The target here is a bacterial type II toxin-antitoxin system RelE/ParE family toxin, and the binder is a nanobody, numbered sequentially along the chain shown.

Target: MQCTTHYPTREKVISRTTLRLTDAAASDLAEIWKHIAVEASEEIATRFLTCVVARFDQVLRFPMSGSPRPQLATHLRVIFHDNYAIYYLPRLNEIVIVRVLHGSRDLEAIAEEEGFAL

Starting nanobody: QVQLVESGGGLVQAGGSLRLSCAASGFTSSILYMGWYRQAPGKEREFVAAIFWGGGSTYYADSVKGRFTISRDNAKNTVYLQMNSLKPEDTAVYYCAVLGFSPSNSGGFYDYWGQGTQVTVSS

The predicted pose of the binder on its target:
């Protein structure tokens, strides 16, 4: 699988840390898949989502590696894959993927609608 | 321990209908979508339809739009493919597929496939 390389291979993540997606993040991923499937193919869409989700391993291993975005929500952090921003909250025993958004989206409008809330 | 159980295939005359089922079990994490692919003799496997857990949206191959409907029963982790107005060119082995995510420390997507169910549409 072509996108699982080049992230840090440090010590194993403590097995207690889990990852979950909010309903909004799951819907974001579905819309990204559908967009790419229409524009290219379902195979390309699935491969791309596989790469986006592979980035979740980075935040499981390094919860504080993303850049802070406190202007959008308290404790919110972001990492990127291509033109997509992966917004997440690092918590004591879990990583919550809050949104996955194309970089052209209006983040202030989304925040005003509580789009970064759990 | 993920298991996909397909059913509903069979022989039907052109213009007829069939309903395929796929029950998924053993997932401990999020399912992103479930869907159907098919492969006719001598042809490459092709996408048929998908339904997403997030928002419940659906997507269909052009060749089946208007004739096939995918739906789900979340209580049973089951998807259905209602196939109407069947044509001889719909003859194929139909495969259920799941694209899911494991929240374990290894991350990543899993592609899971059923063993397939034969649909034969006679002219």
């Amino acid at each position: 699988m072509q996108c699982t390389t080049h992230y840090p291979t440090r010590e194993k993540v403590i097995s207690r840390t889990t990852l979950r997606l909010t309903d909004a993040a799951a819907s974001d991923l579905a819309e990204i898949w559908k967009h790419i499937a229409v524009e290219a193919s379902e195979e390309i869409a699935t491969r791309f989502l596989t790469c986006v989700v592979a980035r979740f391993d980075q935040v499981l291993r390094f919860p504080m590696s993303g850049s802070p975005r406190p202007q959008l929500a308290t404790h919110l952090r972001v990492i990127f894959h291509d033109n997509y921003a992966i917004y997440y909250l690092p918590r004591l025993n879990e990583i919550v993927i809050v949104r996955v958004l194309h970089g052209s989206r209006d983040l202030e409008a989304i925040a005003e609608e509580e789009g970064f809330a759990l | 321990q993920v298991q996909l159980v397909e059913s509903g295939g069979g022989l039907v005359q052109a213009g007829g209908s069939l309903r395929l089922s796929c029950a998924a079990s053993g997932f401990t994490s999020s399912i992103l979508y479930m869907g159907w692919y098919r492969q006719a003799p001598g042809k490459e496997r092709e996408f048929v339809a998908a339904i997403f857990w997030g928002g419940g949206s659906t997507y269909y191959a052009d060749s089946v739009k208007g004739r096939f409907t995918i739906s789900r029963d979340n209580a049973k982790n089951t998807v259905y493919l209602q196939m109407n107005s069947l044509k001889p060119e719909d003859t194929a082995v139909y495969y259920c597929a799941v694209l899911g995510f494991s929240p374990s420390n290894s991350g990543g997507f899993y592609d899971y496939w059923g063993q397939g169910t034969q649909v034969t549409v006679s002219s």

Structures and outcomes alike are computed: what I call better or worse is predicted interface quality, and no experiment stands behind any of it.

The first mutant was F101Y/N105P, both in CDR3. In the starting design, the binder's Phe101 sat among the target's Leu19, Leu21, Val53 and Phe56, a greasy patch, while Asn105 rested against Val13. Upon F101Y/N105P, the complex with the target was predicted to form far less readily. The model gave no reliable placement for either new residue, so there were no new contacts to read and no contact-based explanation. The two mutations also came together, so neither can be blamed alone. The baseline stayed as it was.

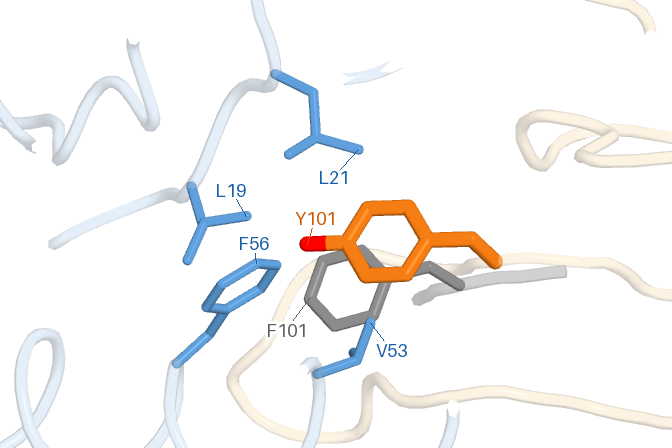
Close-up of F101Y, with the old side chain in gray, the new one in orange and the target's Leu19, Leu21, Val53 and Phe56 in blue. Throughout, dashed lines are the polar contacts of just the one model drawn; only those that persist from model to model count as bonds in the text.

Next came D111Y, near the end of CDR3. The binder's Asp111 had no lasting contact with the target. D111Y yielded a binder that, compared to the baseline, was predicted to grip the target less firmly. Tyr111 had no dependable position in the model, and since the old residue wasn't touching the target either, the contacts don't explain the loss. Asp111 was kept.

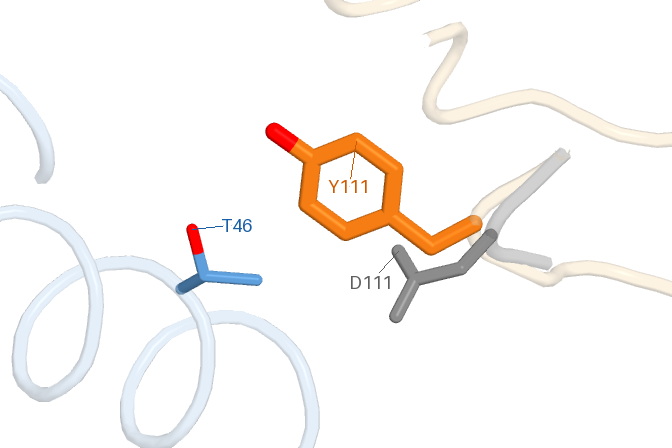
Close-up of D111Y, the mutant laid onto the earlier design's pose, with the target's Thr46 drawn.

The Y33M/S104R mutant paired a CDR1 mutation with a CDR3 one. The binder's Tyr33 hydrogen-bonded to the target's Thr46, and Ser104 only grazed Leu60. The Y33M/S104R change was predicted to help binding, and by a large margin. The whole pose shifted. Met33 gave up the hydrogen bond and lay against the target's Trp33, while Arg104 found no stable partner. Elsewhere in CDR3, the backbone of Gly108 gained a hydrogen bond to Thr50, and Phe109 traded Val53 for Thr46. A nonpolar methionine plausibly suits a tryptophan surface, but the pair was never split, so the credit stays shared. Met33 and Arg104 both went into the new baseline.

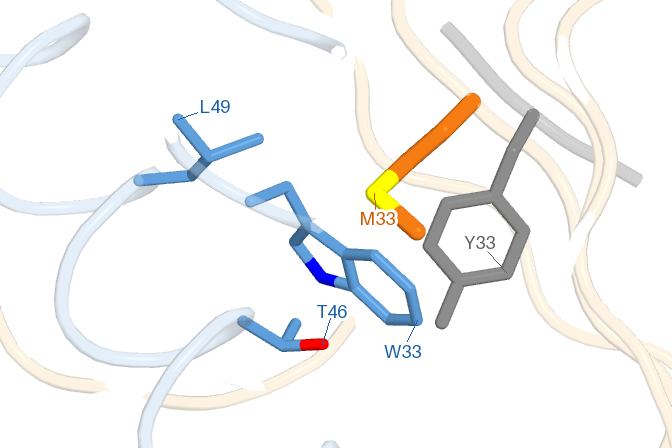
Close-up of Y33M, with the target's Trp33, Thr46 and Leu49 drawn.

On that baseline, G107E was tried in CDR3. The binder's Gly107 came only lightly near the target's Cys3, Arg47, Thr50 and Cys51. Upon G107E, the complex was predicted to form about as readily as before. Glu107 skimmed Met1 and Gln2 instead, and the binder's Tyr59 picked up contact with Lys34. Swapping one set of glancing contacts for another probably left little to gain or lose. The baseline did not change.

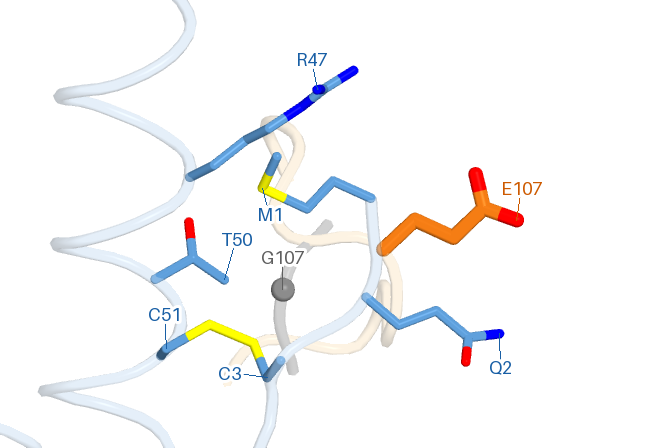
Close-up of G107E, with the target's Met1, Gln2, Cys3, Arg47, Thr50 and Cys51 drawn.

F52L went into CDR2. The binder's Phe52 was set against the target's Ala30, Trp33 and Leu49. F52L yielded a binder that, compared to the baseline, was predicted to grip the target far less firmly. The pose moved, and Leu52 now met Ala30, Glu31 and Lys34, with Trp33 and Leu49 gone from its contacts. Phe109 regained Val53 and reached Thr50, and Tyr59 gained a hydrogen bond to the backbone of Ala37, yet the Gly108 hydrogen bond to Thr50 disappeared. My inference is that leucine, smaller and with no aromatic ring, couldn't replace phenylalanine beside Trp33. Phe52 stayed.

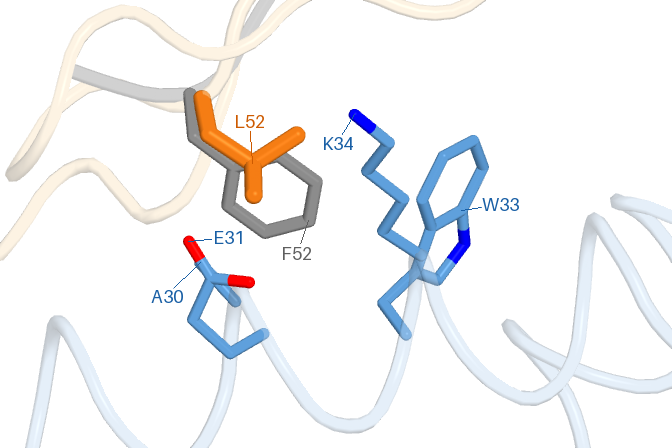
Close-up of F52L, the old binder laid onto the new pose, with the target's Ala30, Glu31, Trp33 and Lys34 drawn.

F52L/Y59I changed two CDR2 residues at once. Phe52 had the contacts just described, and the binder's Tyr59 lay against the target's Trp33 and Ala37. The F52L/Y59I change was predicted to hurt binding badly. Neither Leu52 nor Ile59 was placed with any confidence. Both mutations removed an aromatic ring from the area around Trp33, which may be the problem. Since F52L alone had already done large predicted damage, this mutant says little about Y59I by itself. The baseline held.

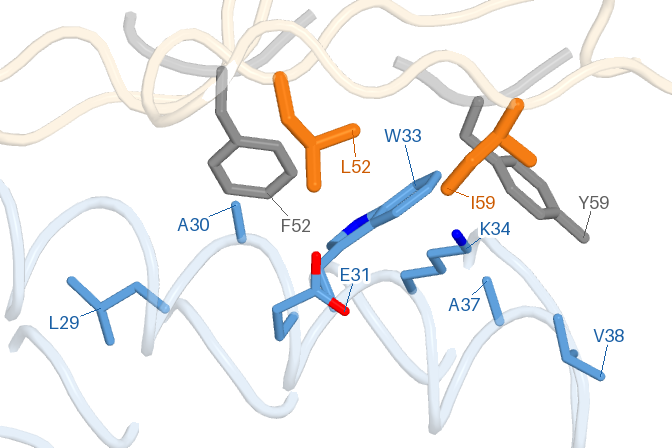
Close-up of F52L/Y59I, with the target's Leu29, Ala30, Glu31, Trp33, Lys34, Ala37 and Val38 drawn.

L99S tested the start of CDR3, where the binder's Leu99 pressed against the target's Leu49. Upon L99S, the complex was predicted to form far less readily. Ser99 kept no lasting contact, the pose shifted, and the Gly108 hydrogen bond to Thr50 was lost. Pro103 gained Phe56 and Phe109 gained Leu49, without rescuing the prediction. The likely reason is that small, polar serine can't replace a leucine-to-leucine contact. Leu99 remained in the baseline.

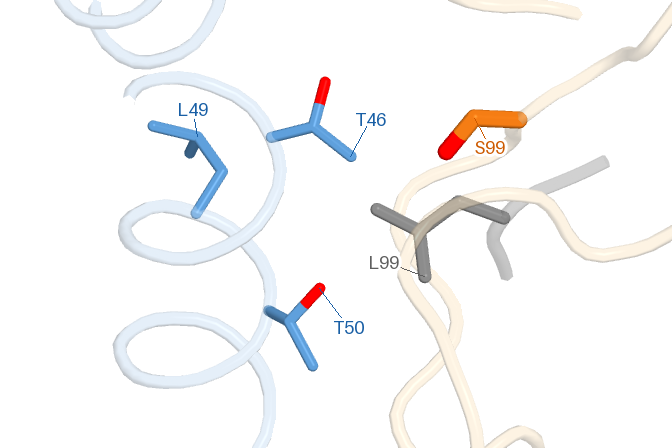
Close-up of L99S, with the target's Thr46, Leu49 and Thr50 drawn.

G107N returned to the CDR3 glycine, with its light contacts to the target's Cys3, Arg47, Thr50 and Cys51. G107N yielded a binder predicted to grip the target just as firmly as the baseline. Asn107 settled on nothing. Pro103 gained Phe56, Asp57 and Leu60, while Gly108 lost its hydrogen bond to Thr50. Those changes may have offset each other. Gly107 was left in place.

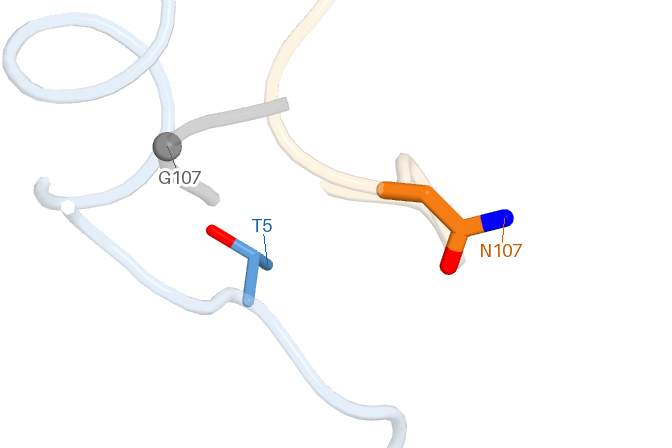
Close-up of G107N, the old binder laid onto the new pose, with the target's Thr5 drawn.

L99K put a charged side chain where Leu99 had met the target's Leu49. The L99K change was predicted to hurt binding, though less severely than L99S. Lys99 only brushed Val53; Pro103 gained Asp57, but the Gly108 hydrogen bond to Thr50 went missing again. A positive charge is probably a poor substitute for a greasy side chain at this spot. The baseline still carried Leu99.

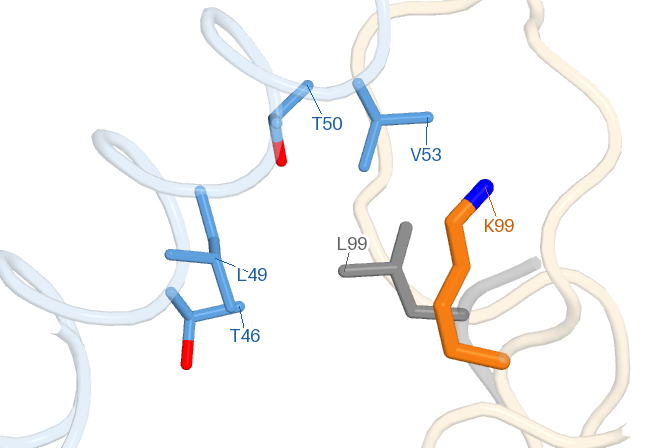
Close-up of L99K, with the target's Thr46, Leu49, Thr50 and Val53 drawn.

F101Y/N105P was then tried again, this time on the baseline with Met33 and Arg104. Here Phe101 touched the target's Leu19 and Leu21, and Asn105 just reached Thr50. Upon F101Y/N105P, the complex was predicted to form more readily. Tyr101 kept both leucines, added Val53, and hydrogen-bonded through its side chain to the backbone of Leu21. Pro105 rested on Leu60. The pose shifted, too: the backbones of Pro103 and Leu19 hydrogen-bonded to each other, Ser106 made a backbone hydrogen bond to Asp57, and Tyr59 gained Lys34. Gly108 lost its bond to Thr50, and Phe109 lost Thr46. Tyrosine can offer both a ring and a hydroxyl, which may explain part of the gain, but the mutations remain unseparated. Tyr101 and Pro105 joined the baseline.

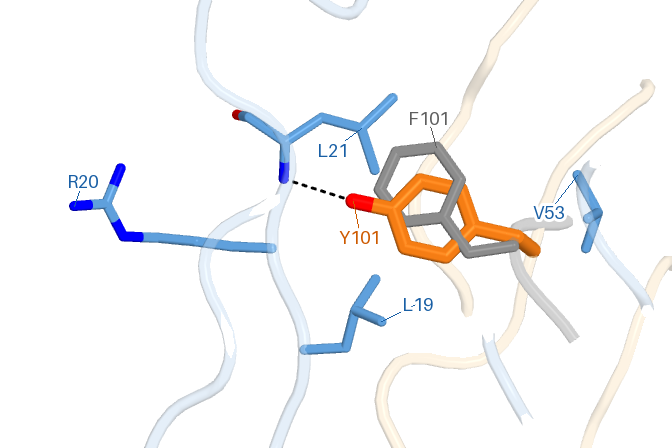
Close-up of F101Y, with the target's Leu19, Arg20, Leu21 and Val53 drawn.

L32I/G54V combined CDR1 and CDR2. The binder's Leu32 sat on the target's Leu49, and Gly54 passed close to Ala26, Ser27 and Ala30. L32I/G54V yielded a binder that, compared to the baseline, was predicted to grip the target far less firmly. Ile32 made only faint contact with Leu21 and Leu49, whereas Val54 lay against Asp23 and Ala26. Tyr101 swapped its Leu21 contacts for Phe56 and Leu60, and Tyr59 let go of Lys34. Valine can't hydrogen-bond to Asp23 through its side chain, so that new contact may be worth little, though the two mutations can't be untangled. Neither was kept.

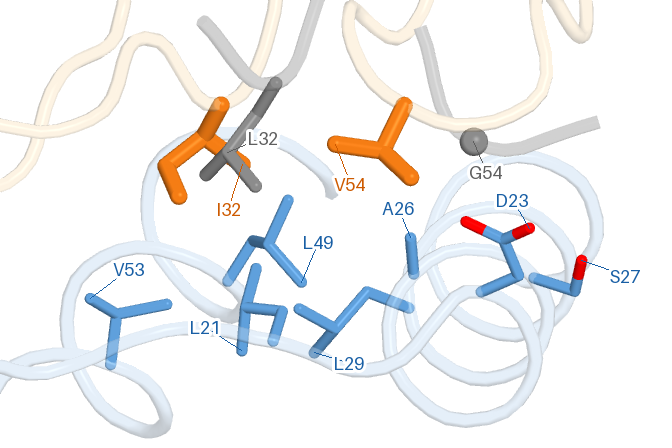
Close-up of L32I/G54V, with the target's Leu21, Asp23, Ala26, Ser27, Leu29, Leu49 and Val53 drawn.

F52T/G55Y stayed within CDR2. Phe52 was in contact with the target's Ala30, Trp33 and Lys34, and Gly55 skirted Ser27. The F52T/G55Y change was predicted to hurt binding badly. The model couldn't place Thr52 or Tyr55 reliably. Threonine, like leucine before it, lacks the aromatic ring, which may matter beside Trp33; what G55Y contributed is unknown. The baseline kept Phe52 and Gly55.

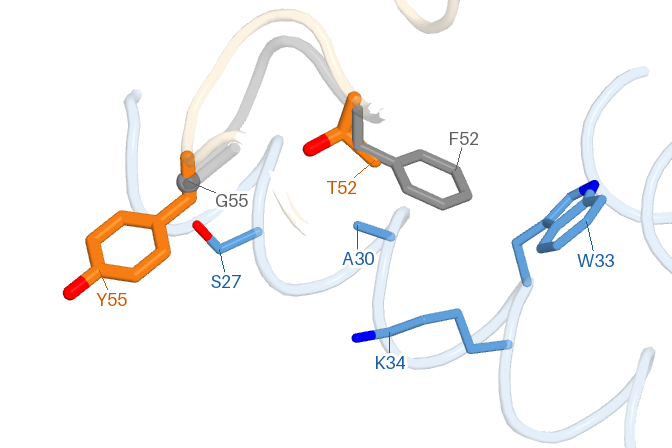
Close-up of F52T/G55Y, the mutant laid onto the earlier design's pose, with the target's Ser27, Ala30, Trp33 and Lys34 drawn.

P103V addressed the CDR3 residue whose backbone hydrogen-bonded with the backbone of the target's Leu19. Upon P103V, the complex was predicted to form about as readily. Val103 preserved that bond, Leu99 gained Thr46, and Tyr101 lost its hydrogen bond to Leu21. The link at position 103 runs through the backbone, which probably makes the side chain less important. Pro103 stayed in the baseline.

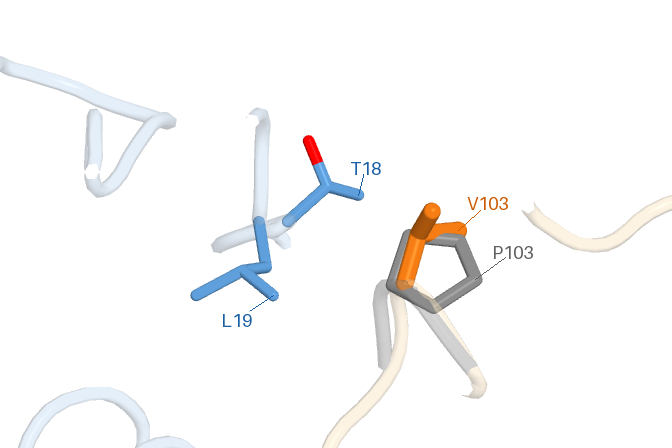
Close-up of P103V, with the target's Thr18 and Leu19 drawn.

L32E/G55F again joined CDR1 to CDR2. Leu32 was against the target's Leu49, and Gly55 was close to Ser27 without much contact. L32E/G55F yielded a binder predicted to grip the target far less firmly than the baseline. Neither new side chain had a trustworthy position. A negative charge facing Leu49 would be a poor match, but G55F came along with it, so that is only a partial guess. Both original residues remained.

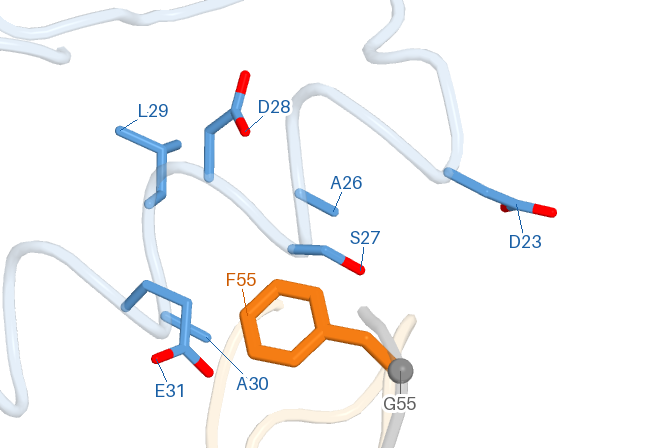
Close-up of G55F, the mutant laid onto the earlier design's pose, with the target's Asp23, Ala26, Ser27, Asp28, Leu29, Ala30 and Glu31 drawn.

P103T revisited the backbone link to the target's Leu19. The P103T change was predicted to be neutral for binding. Thr103 kept the link and also touched Leu19 with its side chain, while Tyr101 lost its hydrogen bond to Leu21. As with valine, keeping the backbone bond probably mattered more than the side chain. The baseline was unchanged.

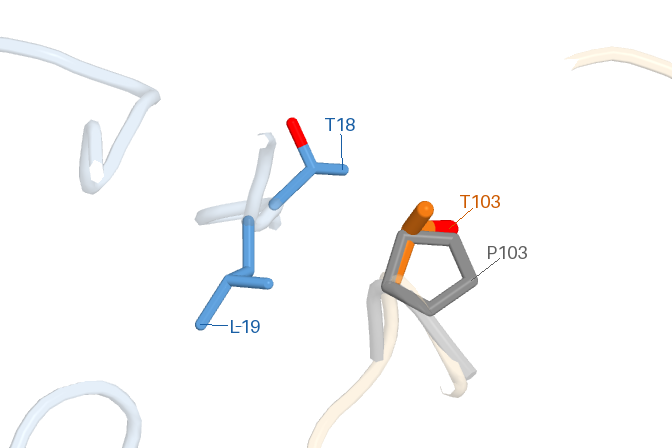
Close-up of P103T, with the target's Thr18 and Leu19 drawn.

G54A/Y59K altered two CDR2 positions. Gly54 lightly met the target's Ala26, Ser27 and Ala30, and Tyr59 lay across Trp33, Lys34, Ala37 and Val38. Upon G54A/Y59K, the complex was predicted to form far less readily. The pose shifted, leaving Ala54 close to Glu108 and Lys59 near Gln71 and Ala111, all weak contacts. Ser57 lost a hydrogen bond to Lys34, and Tyr101 lost Leu21. Replacing tyrosine's ring with a charged chain probably cost the contact with Trp33, but G54A can't be ruled out as a contributor. Gly54 and Tyr59 were retained.

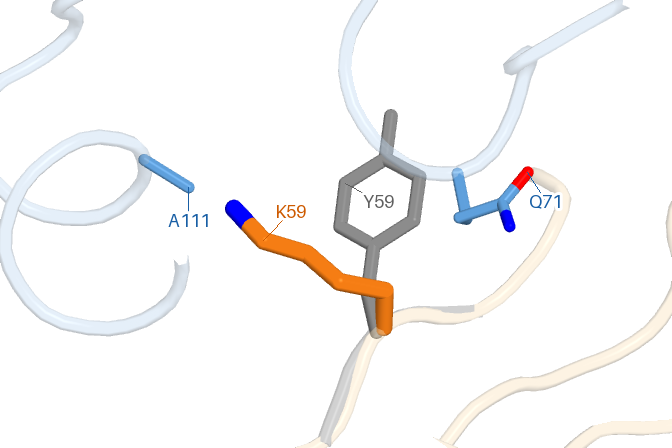
Close-up of Y59K, the old binder laid onto the new pose, with the target's Gln71 and Ala111 drawn.

G54Q changed the same CDR2 glycine on its own, starting from those slight contacts with the target's Ala26, Ser27 and Ala30. G54Q yielded a binder that, compared to the baseline, was predicted to grip the target more firmly. Gln54's side chain hydrogen-bonded to Asp23 and to the backbone of Leu21, and also lay on Ala26. The pose shifted: Thr58 gained a backbone hydrogen bond to Lys34, Tyr101 gained Phe56 and Ser102 gained Leu19, while Phe52 and Tyr59 lost Lys34 and Tyr101 lost its hydrogen bond to Leu21. A polar, uncharged side chain that can reach Asp23 is a sensible fit, unlike glycine, which has none to offer. Gln54 entered the baseline.

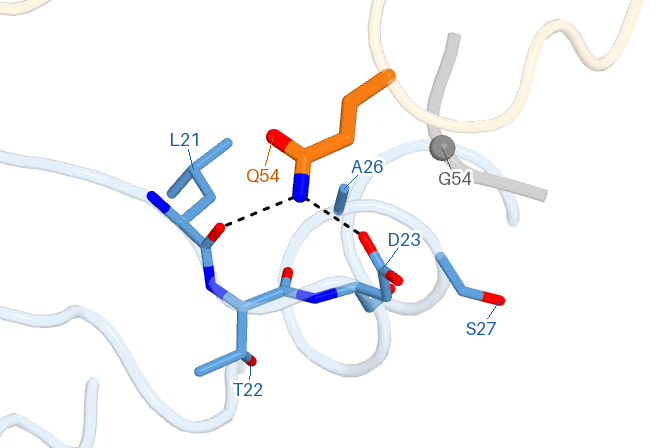
Close-up of G54Q, with the target's Leu21, Thr22, Asp23, Ala26 and Ser27 drawn.

G107R placed a long, positively charged residue at the CDR3 glycine, which by now had no lasting target contact. The G107R change was predicted to be neutral for binding. Arg107 found no stable partner either, which fits the flat result. Gly107 stayed.

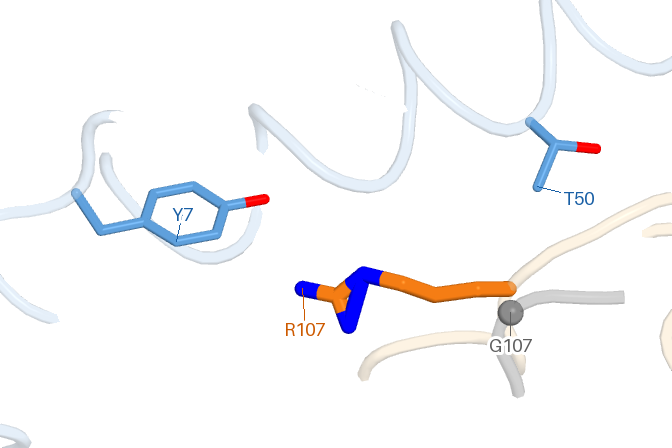
Close-up of G107R, with the target's Tyr7 and Thr50 drawn.

The overall best was therefore the baseline carrying Y33M, S104R, F101Y, N105P and G54Q, predicted to be far better than the start.

Final nanobody: QVQLVESGGGLVQAGGSLRLSCAASGFTSSILMMGWYRQAPGKEREFVAAIFWQGGSTYYADSVKGRFTISRDNAKNTVYLQMNSLKPEDTAVYYCAVLGYSPRPSGGFYDYWGQGTQVTVSS

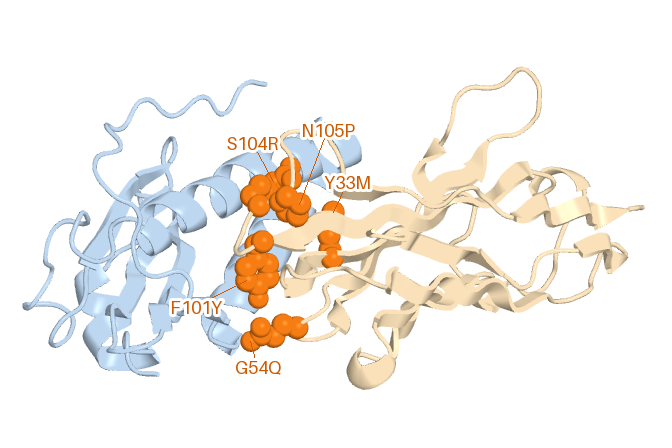
The whole final complex, with the target in pale blue, the binder in pale orange and the side chains that differ from the start as orange spheres.

So what does this target want? The predictions favor a greasy, aromatic-rich center around the target's Trp33. Keep Phe at binder position 52: Leu alone was predicted to be much worse, and Thr failed in company. Keep Tyr at 59, with less certainty, since both replacements came with another mutation. Met at 33 looks good against Trp33, though it arrived with Arg104. Near Leu49, position 99 wants a greasy Leu, not Ser or Lys; Leu also looks sensible at 32, but its replacements were never tested alone.

Around Leu19, Leu21, Val53 and Phe56, Tyr at 101 is favored together with Pro105, but only in the background with Met33 and Arg104; on the starting design the same pair did badly. At 54, Gln is the best-supported choice, as it can hydrogen-bond near Asp23. Val and Ala there went with poor predictions, but never on their own. Position 103 tolerated Pro, Val and Thr while its backbone bond to Leu19 held, and 107 tolerated Gly, Glu, Asn and Arg, so neither is an obvious place to look for gains. I'd avoid bulky aromatics at 55, with the caveat that both came in pairs, and leave Asp111 alone, even though the contacts don't say why.